# Nanobody mutations at the interface with YjhB

The target was the NUDIX-family ADP-ribose pyrophosphatase YjhB from Actinomycetes, possibly a single domain of it: MPAVGSMTLLAAAVIVHDRDRGRVVLLQRGEGAKYGQGLWDLPIGKSEPGEPVTATAVRELREETGLVVRPEALELAHVVHGAWGVESPNGFLTVVFAAHEWQGEPENREPHKHAQVRWTPVDALPAEFVPSTADTLRNYLADGPAVSLHGWD

Starting nanobody, numbered sequentially rather than by an antibody scheme: QVQLQESGGGLVQPGSSLRLSCAASGFTFSNHDMHWVRQAPGKGPEWVSIIEAKGDITNYATSVKGRFSISRDNPSKTLYLQMNSLRPEDSAVYYCARLPPNPLPDDDIDEFMYRGQGTQVTVSS

Folding the sequences together gives this model.
């Protein structure tokens, strides 16, 4: 089988987790989102050509929130593997990192896509999540299974 | 193979209600979030609503929130959309859809989705 038959779309997400105050950084999809307006999500994005997955995580976090995290401070927290479309025969794989050290305060750096970016108490998470994000956060916070599979038959 | 069959559309007056149904087959219905998507003539598809696989989480486009209600019955593999207080702007072909299970923020809703033939809803004075 050619190598392209084994490919998956690569994405990275970051849980910026302030353990001392029991809070995480979330962002809310705004009116510009093509799907799920008003749903809450993690900072997340697709890898660029030639970009290692930790660089994807750091770049997307900064672009969306302004927060700066050193790649070396990222910890593997979760993996999401979802079934996805024709162009990627093995769907997409999101590597979810946790960061317990950061610089800056969260800002809404993409207001055309997001309604808000904020710290959210882990004991008061919003109800309206992108479904995979809810599963990821709950498992991460509960030290549950580290791999989530979505949309596989 | 995935099959979705929408029904329940029609011609109604503004302020009316309609209930759309969707029969699903060819996949494990209870494992998938389900969506309603609509398309008016000359426009691209517009996302309307989602219900997660177990039915515990729902959400709606701002244009229909408070007027439409999505539900599912997993034993019968059926998805529903209750549409109340219909407006001329709601006129469209309505599709029951299975979107990719983990859409990224920038993903187009019409790429890689499964849908049926649709059911026409026309709201006309």

All structures and binding effects described here were computed, not measured.

## The CDR3 loop

The first mutant carried D108->S/F112->M. Binder D108 only grazed target K34, while F112 lay against target W84, G85, V86 and E87. Once both mutations were made, the binder was predicted to grip about as tightly as the starting nanobody, which remained the working design. S108 had no stable partner, and M112 still reached target W84 and E87, suggesting that a flexible nonpolar side chain could stand in for the ring.

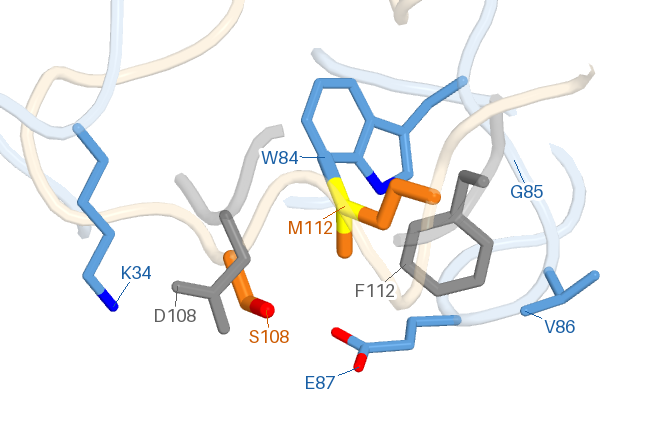
D108->S/F112->M, with old side chains in gray, new ones in orange, and target K34 and W84 through E87 in blue. Dashes in these pictures mark polar contacts in a single prediction; the text goes by what most predictions agree on, which may be fewer bonds.

L104->P replaced a binder leucine that rested on target I44 and K46. With this mutation, predicted binding suffered. The mutant could not be placed reliably on the target, so its contacts were unknown. Proline may have cost nonpolar reach or restricted the loop's backbone.

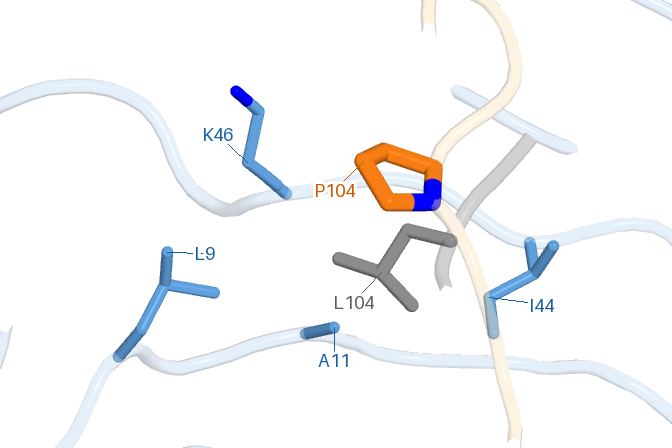
L104->P with target L9, A11, I44 and K46.

Next evaluated was D106->P/D107->T, at two binder aspartates that formed salt bridges with target K113 and K46, respectively. The result was modelled as a looser binder than the working design. No dependable pose emerged. Removing two negative charges opposite lysines was a plausible cause, although the added proline could also have distorted the loop.

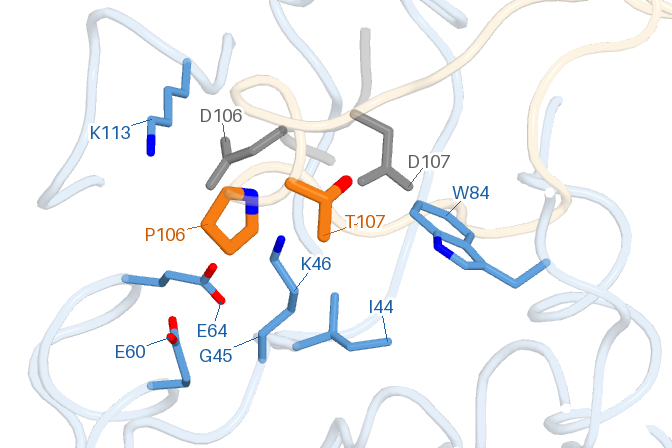
D106->P/D107->T with target residues including K46, E60, E64 and K113.

## CDR1 and CDR3

D33->W put a large ring in CDR1, where the aspartate had only brushed target P131. In that event, affinity was expected to stay put, and the mutation was not kept. W33 settled against target P131 and binder P100 gained target F92, but binder F112 lost target G85 and E87. The gains and losses may have cancelled.

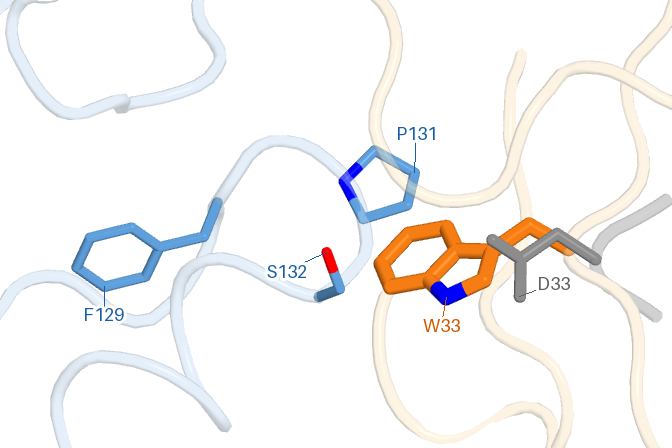
D33->W with target F129, P131 and S132.

P105->W/F112->Y changed a binder proline that scarcely reached target R29 and the phenylalanine lying along target W84 through E87. Against the working design, the pair won on predicted binding and was carried forward. W105 spread across target R29, Y35, G36 and L39. Y112 kept target W84 and E87 and added a hydrogen bond to E87, as a tyrosine hydroxyl can. Binder N102 also switched its hydrogen bond from target S132 to D41. Either mutation could have supplied the benefit.

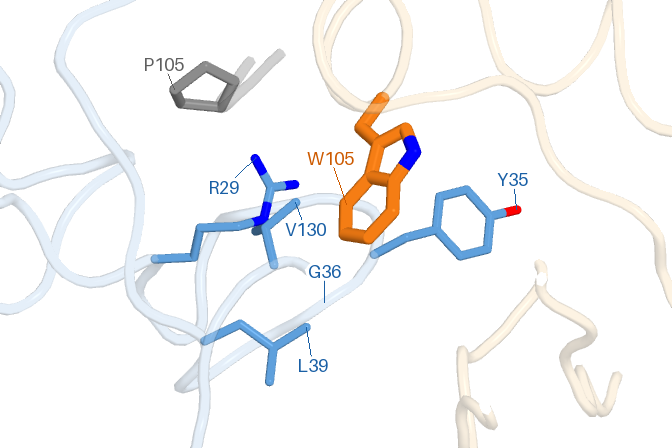
P105->W with target R29, Y35, G36, L39 and V130, the old binder overlaid on the new pose.

In D33->T/R98->S, the binder lost an aspartate that now rested on target P131 and an arginine that only skimmed target W84. After these mutations, it showed a large loss in predicted affinity. The pose shifted, leaving T33 and S98 in marginal contact with those same partners. Such small local changes explained little. R98, at the base of CDR3, may have supported the loop's shape, but it was not tested alone.

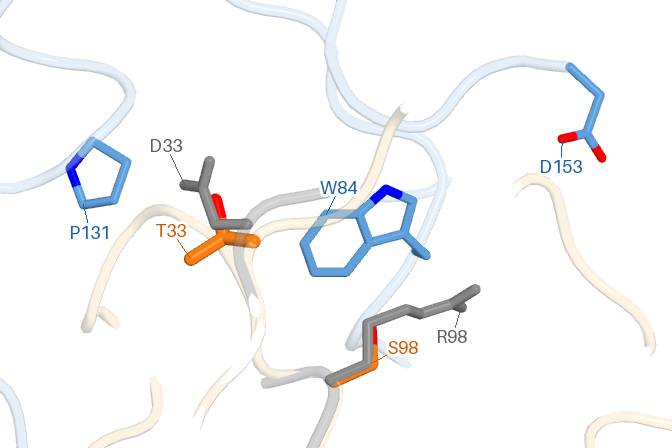
D33->T/R98->S with target W84, P131 and D153.

D33->F/P101->Q altered the same aspartate beside target P131 and a binder proline seated on target W84 and F92. Once these mutations were made, the binder was expected to grip more loosely than the working design. In a shifted pose, F33 contacted target W84 and P131, Q101 kept only W84, and binder N102 lost its bond to target D41. A flexible, polar glutamine may have suited the aromatic patch poorly, though F33 could have contributed.

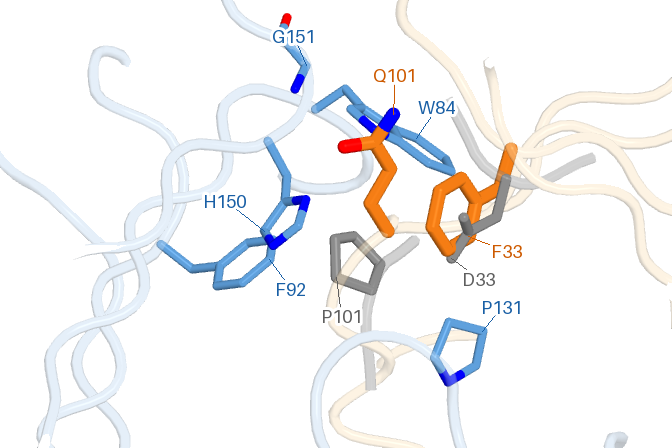
D33->F/P101->Q with target W84, F92, P131, H150 and G151.

W105->G removed the binder side chain that covered target R29, Y35, G36 and L39. Here, computed binding was essentially unaffected, and the working design kept W105. G105 made no lasting contact, while binder N102, P103 and L104 picked up target F92, Y35 and I44, respectively. The tryptophan's contacts thus seemed dispensable in this setting, perhaps because glycine let the loop resettle.

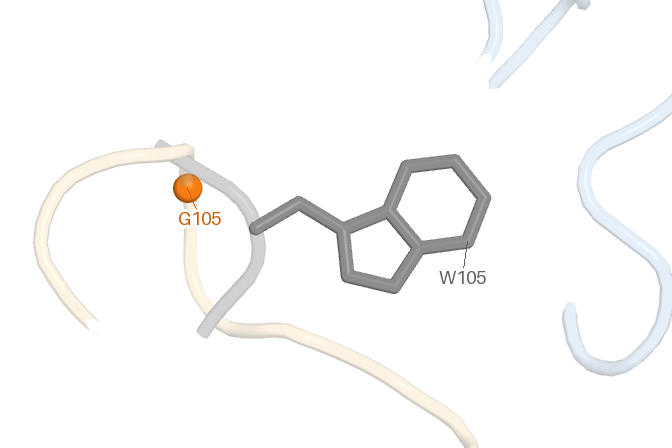
W105->G, with the old binder overlaid on the new pose and no target residue near enough to draw.

The next mutant evaluated was N31->K/N102->D. Binder N31 hydrogen-bonded to the backbone of target G151 and W152, while N102 bonded to target D41 and touched I44 and V130. The result was predicted to be a looser binder than the working design. The pose moved, with K31 bonding to the backbone of target D153 and D102 to target S132. D102 also sat near target D41, so repulsion between the two acids was a likely factor, although it could not be separated from the effect of K31.

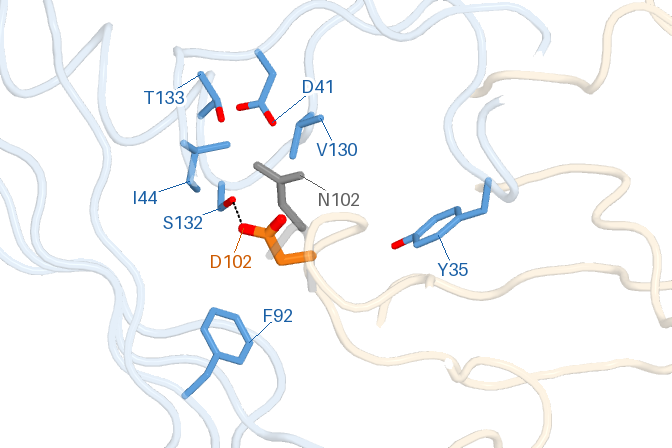
N102->D with target residues including D41, I44, F92, V130 and S132.

W105->P restored the binder's original proline in place of the ring spanning target R29, Y35, G36 and L39. With this reversion, affinity was expected to decrease. P105 touched target R29 and made a backbone hydrogen bond with target K34, but binder L99 lost target Y35. Because glycine had been tolerated, proline's rigidity was a better explanation than the missing ring alone. Replacing this proline had therefore probably contributed to the earlier gain from P105->W/F112->Y.

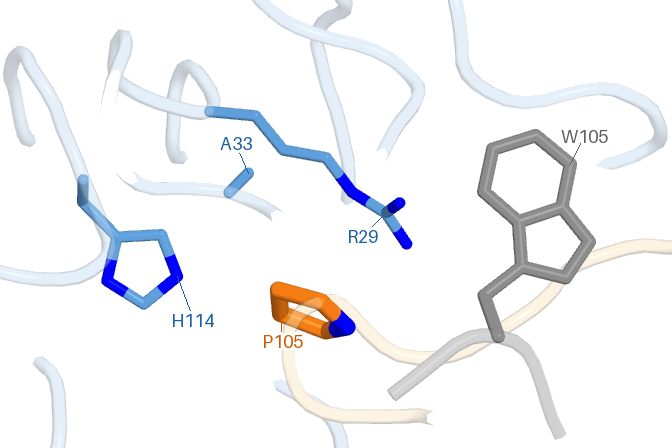
W105->P with target R29, A33 and H114, the old binder overlaid on the new pose.

## CDR2 and the neighboring loops

I57->K placed a positive charge at a CDR2 position that had no consistent target contact. Against the working design, it won on predicted binding by a wide margin and was adopted. K57 formed a salt bridge with target D135, despite the like charge of target R138 nearby. Elsewhere, binder D107 gained a backbone hydrogen bond to target K34, and binder T62 lost its bond to target E31. Giving an idle position an oppositely charged partner probably accounted for the gain.

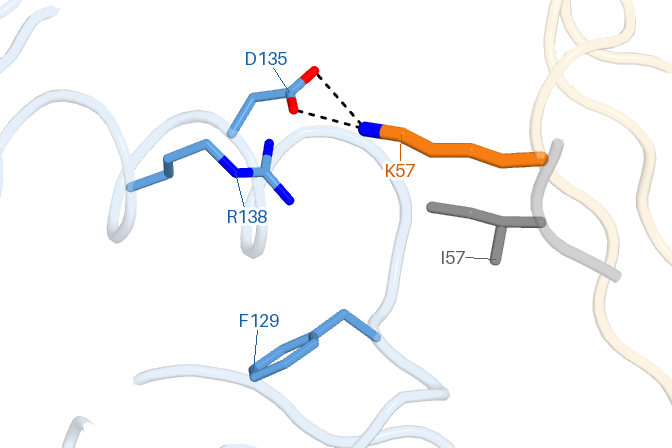
I57->K with target F129, D135 and R138.

K57->R/W105->Q exchanged the binder lysine paired with target D135 and the tryptophan, which now contacted target V130 and P131 as well as R29, Y35, G36 and L39. After these mutations, the binder showed a steep drop in computed affinity. R57 kept the salt bridge and remained near target R138, whereas Q105 found no stable partner. Glutamine may have offered neither tryptophan's surface nor glycine's freedom, but a cost from the bulkier arginine could not be excluded.

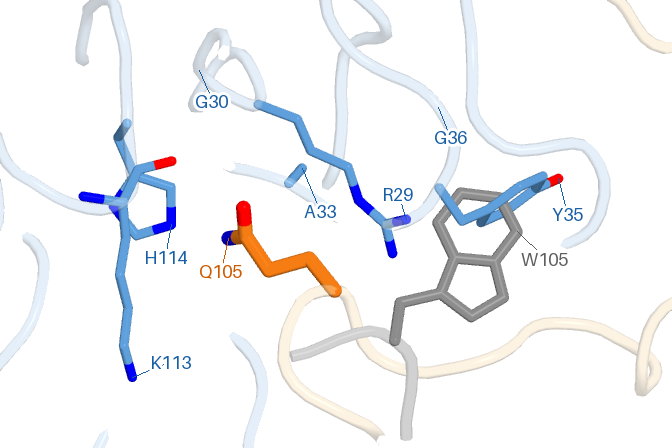
W105->Q with target residues including R29, A33, Y35 and G36.

W105->I/I109->T changed that same broadly contacting tryptophan and a binder isoleucine lying against target Y35. Once both were replaced, the binder was predicted to grip far more loosely than the working design. I105 reached only target Y35, and T109 just grazed target K34. The pose shifted, and binder T28 and N31 lost hydrogen bonds to the target's C-terminal residues. Thinner nonpolar cover around target Y35, from either mutation, may have unsettled the wider interface.

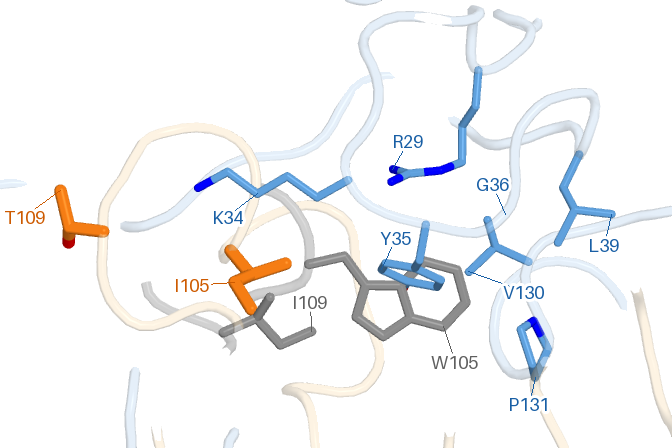
W105->I/I109->T with target R29, K34, Y35, G36, L39, V130 and P131.

P100->G removed a binder proline ring that sat against target W84. In this case, modelled binding suffered greatly. G100 hardly reached W84 and the pose moved, with binder P103 losing target A11 and binder L104 losing target K46 and W84. The proline probably both supplied a nonpolar contact and held the following stretch of CDR3 in position.

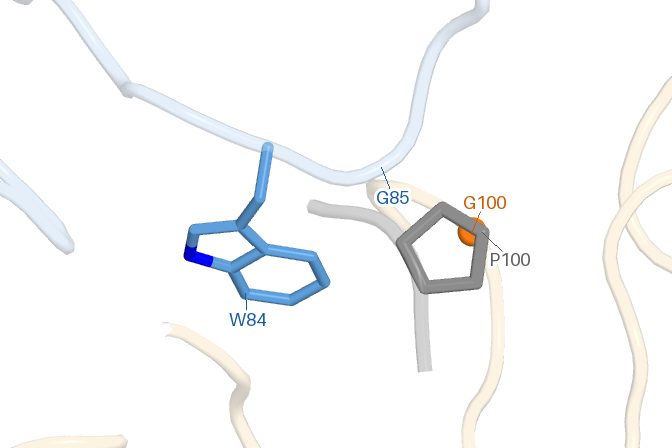
P100->G with target W84 and G85.

E52->T/W105->S was evaluated next. Binder E52 lay against target P131, and W105 covered its patch around target Y35, L39 and P131. The mutant was computed to be a much looser binder than the working design. T52 retained P131, but S105 held no steady contact, and binder T28, H32 and D33 lost hydrogen bonds to target D153 or H150. Losing the ring without gaining glycine's flexibility was a possible cause, though E52->T also removed a charge.

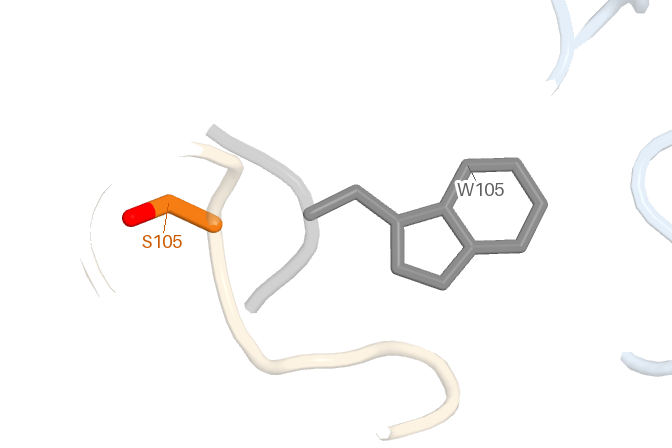
W105->S, with the old binder overlaid on the new pose and no target residue within drawing distance.

F27->L/Y112->I replaced a binder phenylalanine at the fringe of target D153 and the tyrosine that touched target W84 and hydrogen-bonded to E87. With both mutations in place, affinity was expected to fall sharply. L27 stayed peripheral and I112 had no persistent contact. The salt bridges from binder K57 to target D135 and from binder K65 to target E128 also disappeared. Short, branched isoleucine may have failed to reach a surface that phenylalanine, methionine and tyrosine all touched, although L27 could have disturbed CDR1 internally.

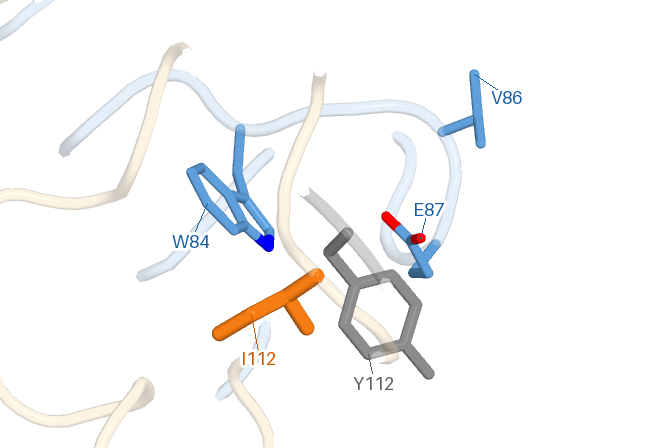
Y112->I with target W84, V86 and E87.

## The whole interface

The best design carried I57->K/P105->W/F112->Y and was predicted to bind far better than the starting nanobody, with moderate confidence in its modelled interface.

Final sequence: QVQLQESGGGLVQPGSSLRLSCAASGFTFSNHDMHWVRQAPGKGPEWVSIIEAKGDKTNYATSVKGRFSISRDNPSKTLYLQMNSLRPEDSAVYYCARLPPNPLWDDDIDEYMYRGQGTQVTVSS

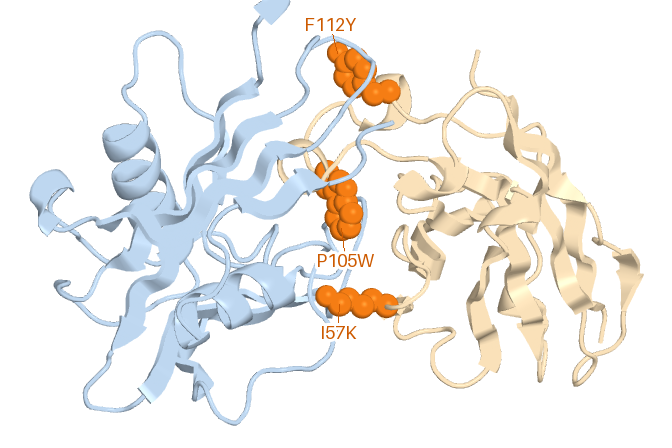
The final complex, with the target in pale blue, the binder in pale orange and the side chains that differ from the start as orange spheres.

The predictions favored a binder whose CDR3 presented a shaped, largely nonpolar surface: P100 on target W84, P101 on target F92, P103 on target A11, I44 and F92, and L104 on target L9, K46 and W84. They also favored tryptophan at binder position 105, over the patch around target Y35, although glycine tied with it before K57 was introduced. At binder position 112, they supported a side chain able to reach target W84 and E87, with tyrosine adding a hydrogen bond.

Among polar contacts, the clearest predicted gain came from lysine at binder position 57, opposite target D135. Paired mutations gave less direct support for a neutral amide at binder position 102, beside target D41, and for acids at 106 and 107, which in the final model paired with target R29 and K46. CDR1 contributed hydrogen bonds along the target's C-terminal residues.

Single mutations argued against glycine at binder position 100 and proline at 104 or 105. With less certainty about the individual causes, the predictions also disfavored an acid at 102, glutamine at 101, isoleucine at 112, the loss of R98, and glutamine, isoleucine or serine at 105.